Nanobody design against a DUF3775 domain-containing protein

A tryptophan on a helix marks this site on the target, a DUF3775 domain-containing protein from Boseongicola sp. Around it lie other aromatic residues, loop threonines and several glutamates. All structures and binding outcomes here come from computation, not measurement.

Target sequence: MLDISTGKIVRVIFLSREYGPESTHLTDYISGLNEDEQIGLVALMWVGRETFGADELAEAKQTAREEATAPTEQYLSGIPSLAEYLEDGLDALGIDVADAEDHM

Starting nanobody: QVQLVETGGGLVQPGGSLRLSCTASGFSISKYAMTWYRQAPGKQRELVAVILRSGTPTNYTDSVRGRFTISRDNTKNMVYLQMNSLKPEDTAVYYCNVLASNSWGQGTQVTVSS

The two are predicted to dock like this:
Amino acid sequence: MLDISTGKIVRVIFLSREYGPESTHLTDYISGLNEDEQIGLVALMWVGRETFGADELAEAKQTAREEATAPTEQYLSGIPSLAEYLEDGLDALGIDVADAEDHM
Amino acid sequence: QVQLVETGGGLVQPGGSLRLSCTASGFSISKYAMTWYRQAPGKQRELVAVILRSGTPTNYTDSVRGRFTISRDNTKNMVYLQMNSLKPEDTAVYYCNVLASNSWGQGTQVTVSS
């Protein structure tokens, strides 16, 4: 379970593409998410990047929670392909985003 | 000062081996998953391998699977990458890092063939 809604994930993807990495639009949005949502985003990105397999989501979330070195918005905004990794993570987990994009 | 220093790179013939070392200072690696990345000229930095706090390797990139081995020695505060059966496409600058970090050191150059 990602602990972050698909709609919020799609919003992060949009902000990353529209305004680019390290934009204040992206960092402000991520910093406003709660801790569990931020952990879910990091774990999802790691699944999409194949740092963890899709069947290792629990381990990815535990690692994100326990081993953070910087605020999540700072870490994620420094990843140039963030949007692509998040999309690949959703695909790897079998999560359909079509409804979320329509309801945003 | 928190620092990760990569060493062990060099020039090697195809089919050869190298062992890269990553020395951490200013913090204990025992609390973190550690990574090796590489960046070839004109390409994005790519993940090579991850080793969890437990010492369990996870997710080698497909092109190195079976040839490279990541390991750690928490008592020496070091991470290693054993690179066997090297190929020209392994030519890159290699970086180690804590998994959840975007801060990069100098890396160590690996050049296969010339």
């Amino acid at each position: 379970m990602l602990d972050i809604s698909t709609g919020k994930i799609v919003r992060v993807i949009f902000l990353s593409r529209e305004y680019g990495p390290e934009s204040t639009h992206l960092t402000d949005y991520i910093s406003g998410l709660n801790e569990d949502e931020q952990i879910g985003l990091v774990a999802l990105m790691w699944v999409g990047r194949e740092t963890f397999g899709a069947d290792e989501l629990a381990e990815a979330k535990q690692t994100a929670r326990e081993e953070a070195t910087a605020p999540t918005e700072q870490y994620l905004s420094g990843i140039p392909s963030l949007a692509e990794y998040l999309e690949d993570g959703l695909d790897a987990l079998g999560i359909d985003v079509a409804d979320a994009e329509d309801h945003m | 000062q928190v620092q990760l220093v990569e060493t062990g790179g060099g020039l090697v013939q195809p089919g050869g081996s190298l062992r890269l070392s990553c020395t951490a200072s200013g913090f204990s690696i025992s609390k973190y998953a550690m990574t090796w990345y590489r960046q070839a000229p004109g390409k994005q930095r790519e993940l090579v391998a991850v080793i969890l706090r437990s010492g369990t390797p996870t997710n080698y990139t497909d092109s190195v699977r079976g040839r490279f081995t990541i390991s750690r020695d928490n008592t020496k505060n070091m991470v290693y990458l054993q690179m066997n059966s090297l190929k020209p496409e392994d030519t890159a600058v290699y970086y180690c890092n804590v998994l959840a970090s975007n801060s990069w050191g100098q890396g160590t150059q690996v050049t296969v063939s010339s």

Numbering runs sequentially along each chain and follows no antibody scheme. Every mutation is in the nanobody, and each variant is compared with the parent sequence, the best design up to that point. At the start, CDR3 lies against the target's W46 and Y75, CDR1 meets its E67, and CDR2 reaches from its T51 and F52 to its E66 and E67.

A100S in CDR3 is expected to give a weaker binder. Serine keeps alanine's contact with target W46 and backbone bond to target T69, and adds hydrogen bonds to T69 and the E67 backbone. Those gains do not explain the loss, though partly burying a hydroxyl may cost more than they repay.

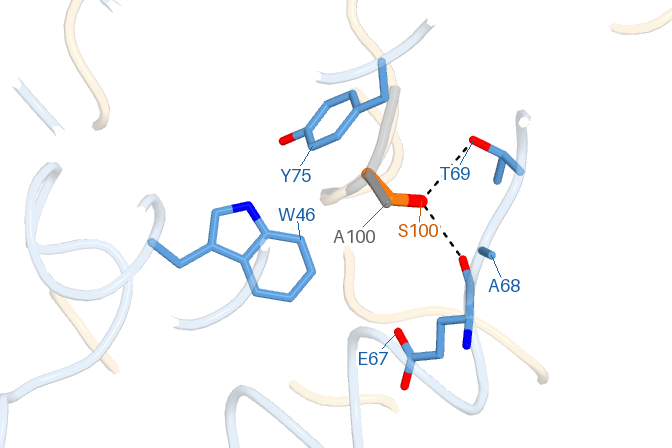
A100S beside target W46, E67 and T69, with the old side chain gray, the new one orange and target residues blue. Only one of the repeated predictions is pictured each time, with dashes for its possible hydrogen bonds; the discussion ignores those that don't recur across predictions.

With N59S in CDR2, predicted binding is sharply reduced. The asparagine rests against target E50 and T51 and hydrogen-bonds to the T51 backbone. The variant cannot be placed reliably on the target, perhaps because serine is too short to make that bond.

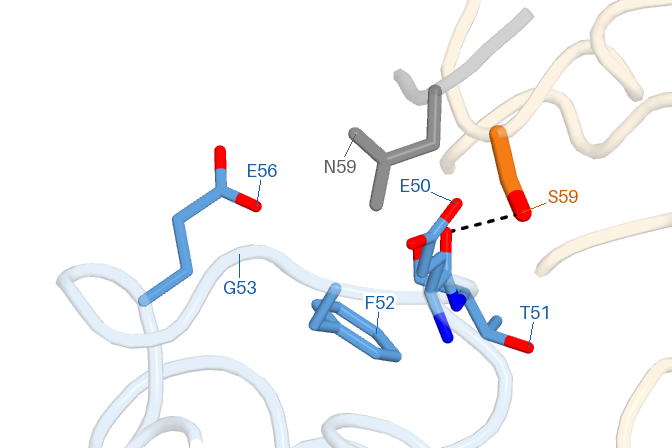
N59S with target E50, T51 and F52.

S101Y and N102H together rank far worse. In the parent, CDR3's S101 only grazes target T69 and Y75, while N102 lies against Y75 and bonds to its backbone. No dependable binding mode emerges with the two rings, and either could be responsible.

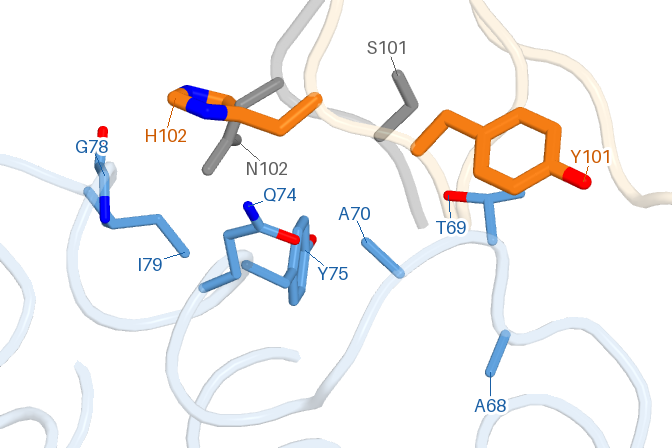
S101Y and N102H overlaid on the parent's pose, near target T69, Q74 and Y75.

Pairing R53K in CDR2 with A100T improves predicted binding. Lysine keeps arginine's salt bridge to target E66 but gives up E67. Threonine retains alanine's contacts, adds contact with target E67 and A68, and bonds to the E67 backbone. Its methyl group may fill space that serine leaves empty, although neither mutation is tested alone here. Both are carried forward.

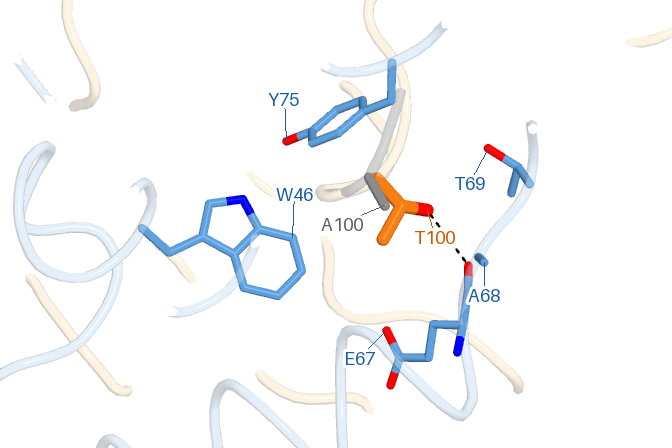
A100T among target W46, E67, A68 and T69.

A33S in CDR1 is predicted to be beneficial. This position already bonds to target E67 through its backbone, and the new hydroxyl adds a side-chain hydrogen bond. A small donor suits a carboxylate, and apparently outweighs both the lost contact between nanobody Y32 and E67 and the approach of nanobody D62 to the like-charged target E50. S33 joins the parent sequence.

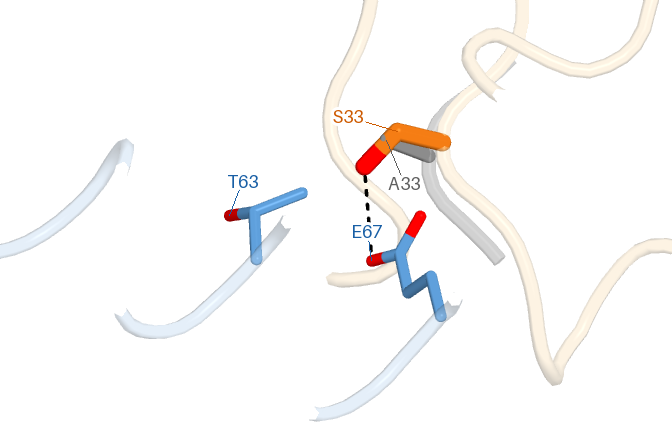
A33S with target T63 and E67.

The variant combining Y32F in CDR1 with T100S ranks worse. Phenylalanine keeps tyrosine's contact with target T69 and also touches E67. Serine preserves threonine's hydrogen bonds but loses its packing against target W46 and E67. That loss is a plausible cause, though the missing tyrosine hydroxyl may also matter.

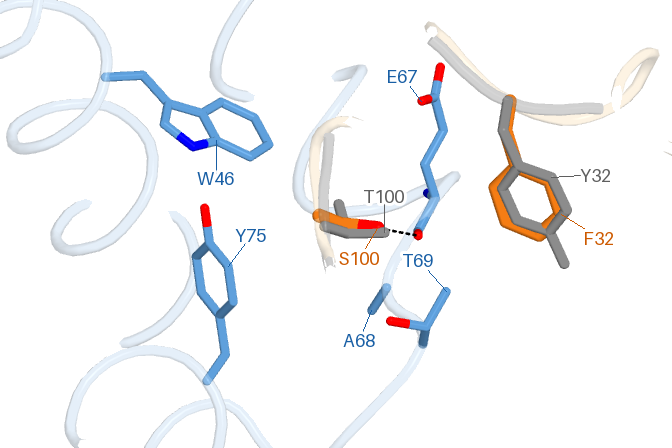
Y32F and T100S near target W46, E67 and T69.

Predicted binding is stronger with L52K in CDR2. Leucine touches only target F52, whereas lysine keeps that contact, lies along target E59 and forms salt bridges with E56 and E59. Its hydrocarbon stem and charged tip seem well matched to an aromatic ring bordered by acids. K52 is retained.

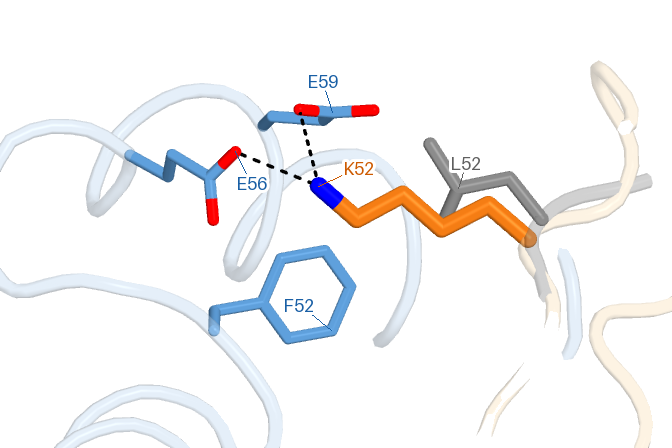
L52K with target F52, E56 and E59.

S33R is predicted to be deleterious. In place of serine's side-chain bond to target E67, arginine forms salt bridges with target E59 and E67, bonds to T63 and leans on F52. Meanwhile, nanobody L47, V50 and K52 lose their packing against target R49, T51 and F52, respectively. The long side chain probably crowds out its neighbors.

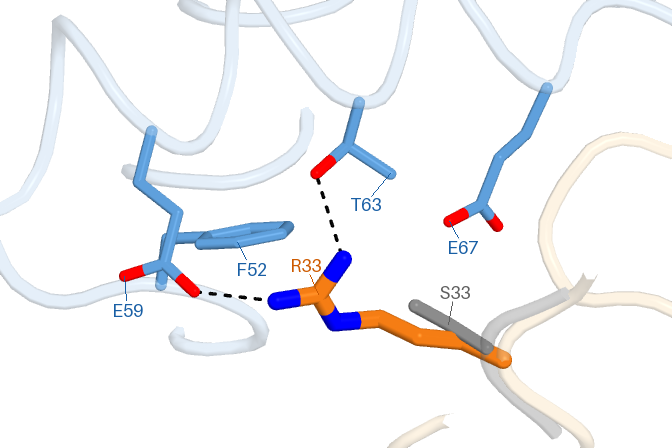
S33R among target F52, E59, T63 and E67.

S33A with K52M is expected to make a weaker binder. Alanine drops the hydroxyl bond to target E67, and methionine still touches target F52 but cannot form the salt bridges to E56 and E59. Their shares are unknown, but each removes an interaction that accompanied an earlier gain.

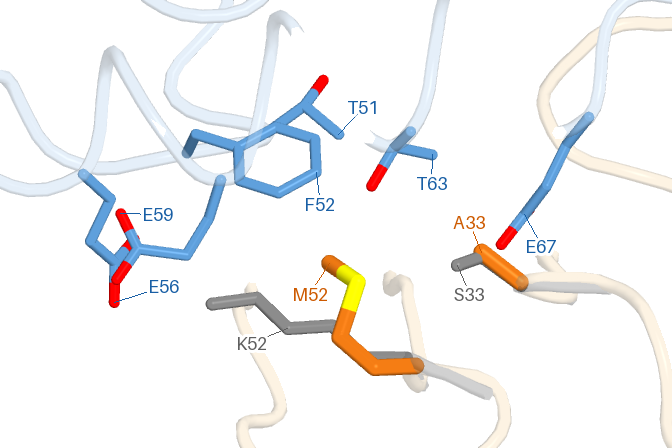
S33A and K52M near target F52, E56, E59 and E67.

For V50Q in CDR2 together with T100Y, predicted binding is much weaker. Tyrosine reaches beyond threonine's contacts to target V42, A64 and Y75 and bonds to T72. Glutamine, however, scarcely meets target T51, where valine sat snugly, and nanobody Q44, L47 and K52 also lose packing. Either mutation could be responsible on this evidence.

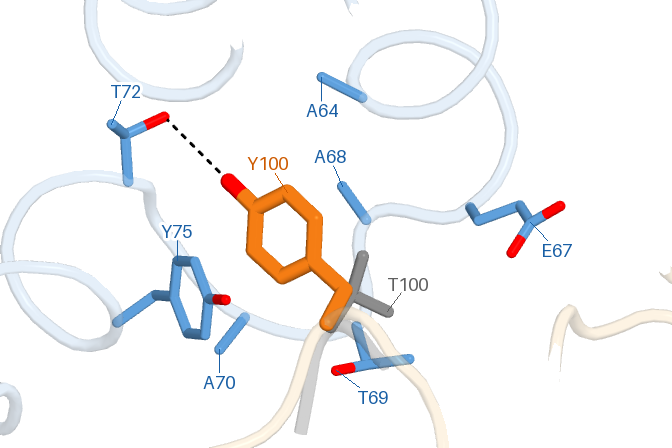
T100Y with target A64, E67, T72 and Y75.

Y32K plus T100S ranks far worse. Lysine makes only glancing contact with target E67 and T69, where the tyrosine ring rested, and forms no salt bridge despite the nearby acid. Serine again loses contact with target W46. The drop exceeds that of the earlier pairing with phenylalanine, hinting that the ring matters, although the parent has since changed.

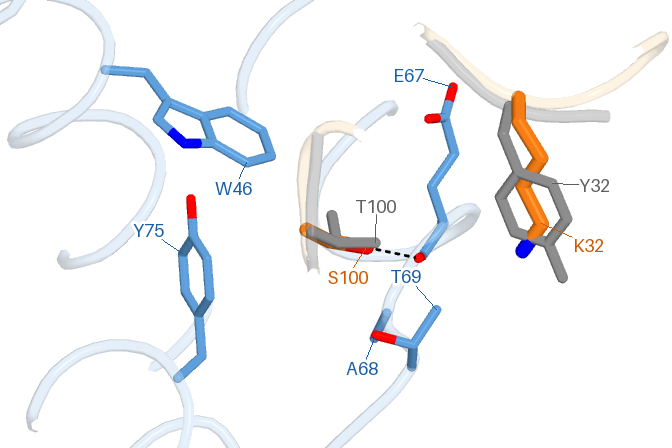
Y32K and T100S beside target W46, E67 and T69.

The CDR2 pair K52H and K53Y is predicted to be strongly deleterious. Histidine holds no lasting contact where lysine engaged target F52, E56 and E59, and tyrosine reduces the salt bridge with target E66 to a hydrogen bond. Removing both positive charges likely suits this acidic surface poorly.

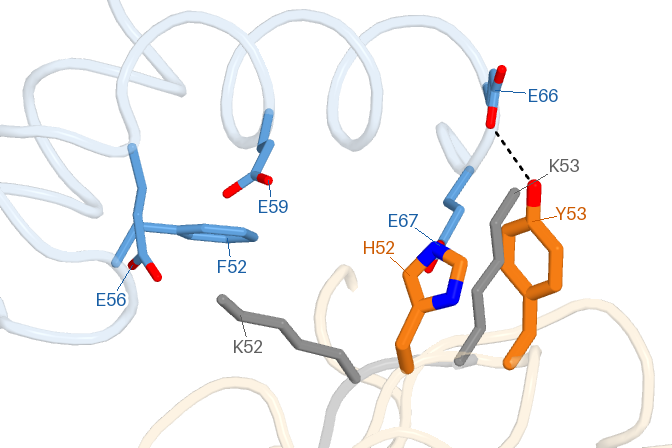
K52H and K53Y facing target F52, E56, E59 and E66.

S101Q leaves predicted binding essentially unchanged. Glutamine bonds to target T69, which serine only brushes, while the framework's Q44 and L47 lose contact with target P80 and R49. These changes may cancel, and the parent keeps S101.

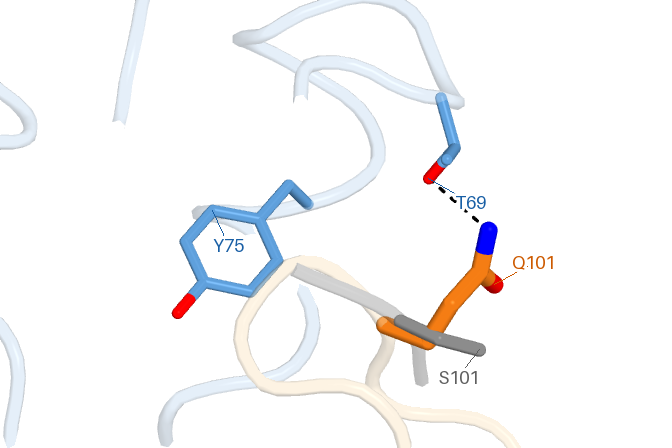
S101Q with target T69 and Y75.

K31S in CDR1, combined with K53R, is predicted to be neutral. Position 31 hardly reaches target E67 with either side chain. Arginine keeps the salt bridge to target E66 and adds one to E67 without evident benefit, suggesting that either basic residue serves. Neither mutation is kept.

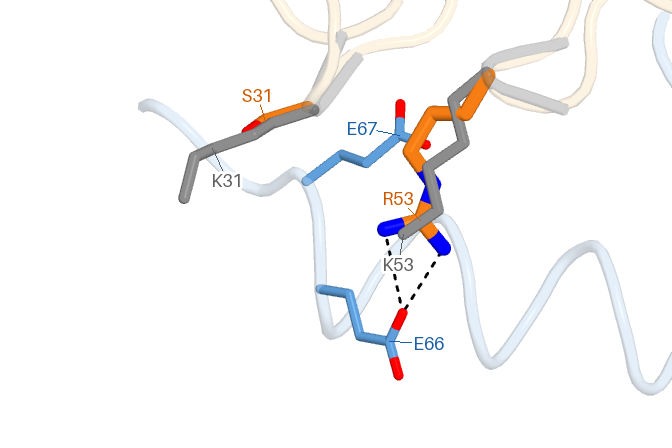
K31S and K53R near target E66 and E67.

The variant carrying K31T and T100Y is expected to be a stronger binder. Position 31 remains marginal. Tyrosine keeps threonine's contact with target W46 and E67, extends to V42, A64, A68 and Y75, bonds to T72 and pairs backbone to backbone with T69. Nanobody K53 also gains a salt bridge to target E67, and nanobody N59 bonds further to target R49 and T51, while nanobody N102 loses its bond to target Y75. Filling this largely nonpolar pocket is the likely benefit, though it is not isolated, which points to V50Q as the earlier liability. Both mutations enter the parent sequence.

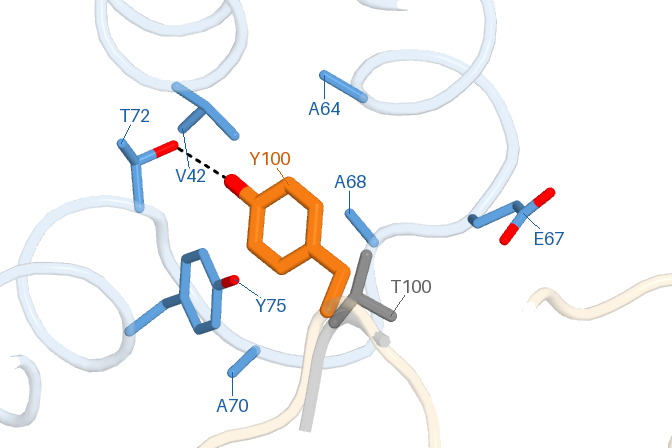
T100Y among target V42, A64, A68, T72 and Y75.

Y32N greatly reduces predicted binding. Asparagine only skims target E67, whereas tyrosine covers both E67 and T69, and nanobody N59 loses its newly gained bonds. This single mutation supports the idea that a broad ring is needed here.

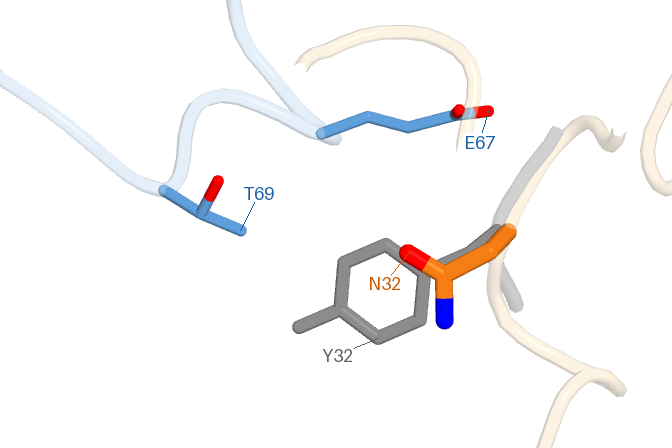
Y32N beside target E67 and T69.

With K53R and Y100H, the design ranks about the same. Arginine bridges target E66 and E67 just as lysine does. Histidine keeps contact with target W46, A68 and Y75 and the backbone pairing with T69, but loses V42, A64, E67 and T72. A smaller ring seems adequate, at least alongside arginine, and the parent is unchanged.

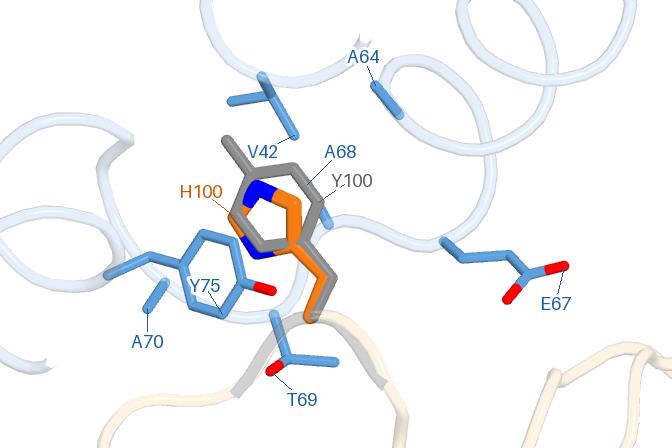
Y100H with target V42, A64, A68, T69 and Y75.

The best design carries K31T, A33S, L52K, R53K and A100Y. It ranks far better than the start, and its interface is predicted with confidence.

Final nanobody: QVQLVETGGGLVQPGGSLRLSCTASGFSISTYSMTWYRQAPGKQRELVAVIKKSGTPTNYTDSVRGRFTISRDNTKNMVYLQMNSLKPEDTAVYYCNVLYSNSWGQGTQVTVSS

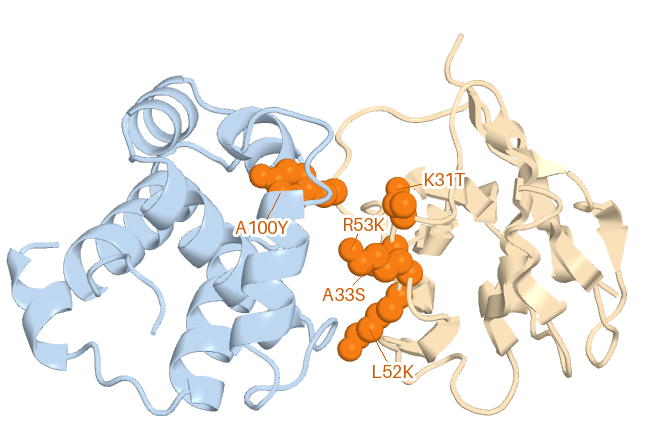
The final complex, with the target pale blue, the nanobody pale orange and side chains that differ from the start as orange spheres.

The predictions favor a nanobody that fills the pocket by target W46 and Y75 with a ring at position 100, tyrosine or possibly histidine, next to L99. They favor positive charge toward the glutamates: lysine at 52 for target E56 and E59, and lysine or arginine at 53 for target E66 and E67. Around target E67 and T69, they prefer tyrosine at 32 and a small hydrogen-bond donor, serine, at 33. At target T51, the nanobody's N59 and probably V50 are best preserved. Position 31 appears tolerant, and 101 accepts glutamine.

The predictions disfavor serine at 59 or 100, lysine or asparagine at 32, arginine at 33, loss of the CDR2 charges, and rings placed at 101 and 102 together. Added hydrogen bonds and salt bridges do not guarantee better predicted binding, and seem to help most when the side chain fits without displacing its neighbors.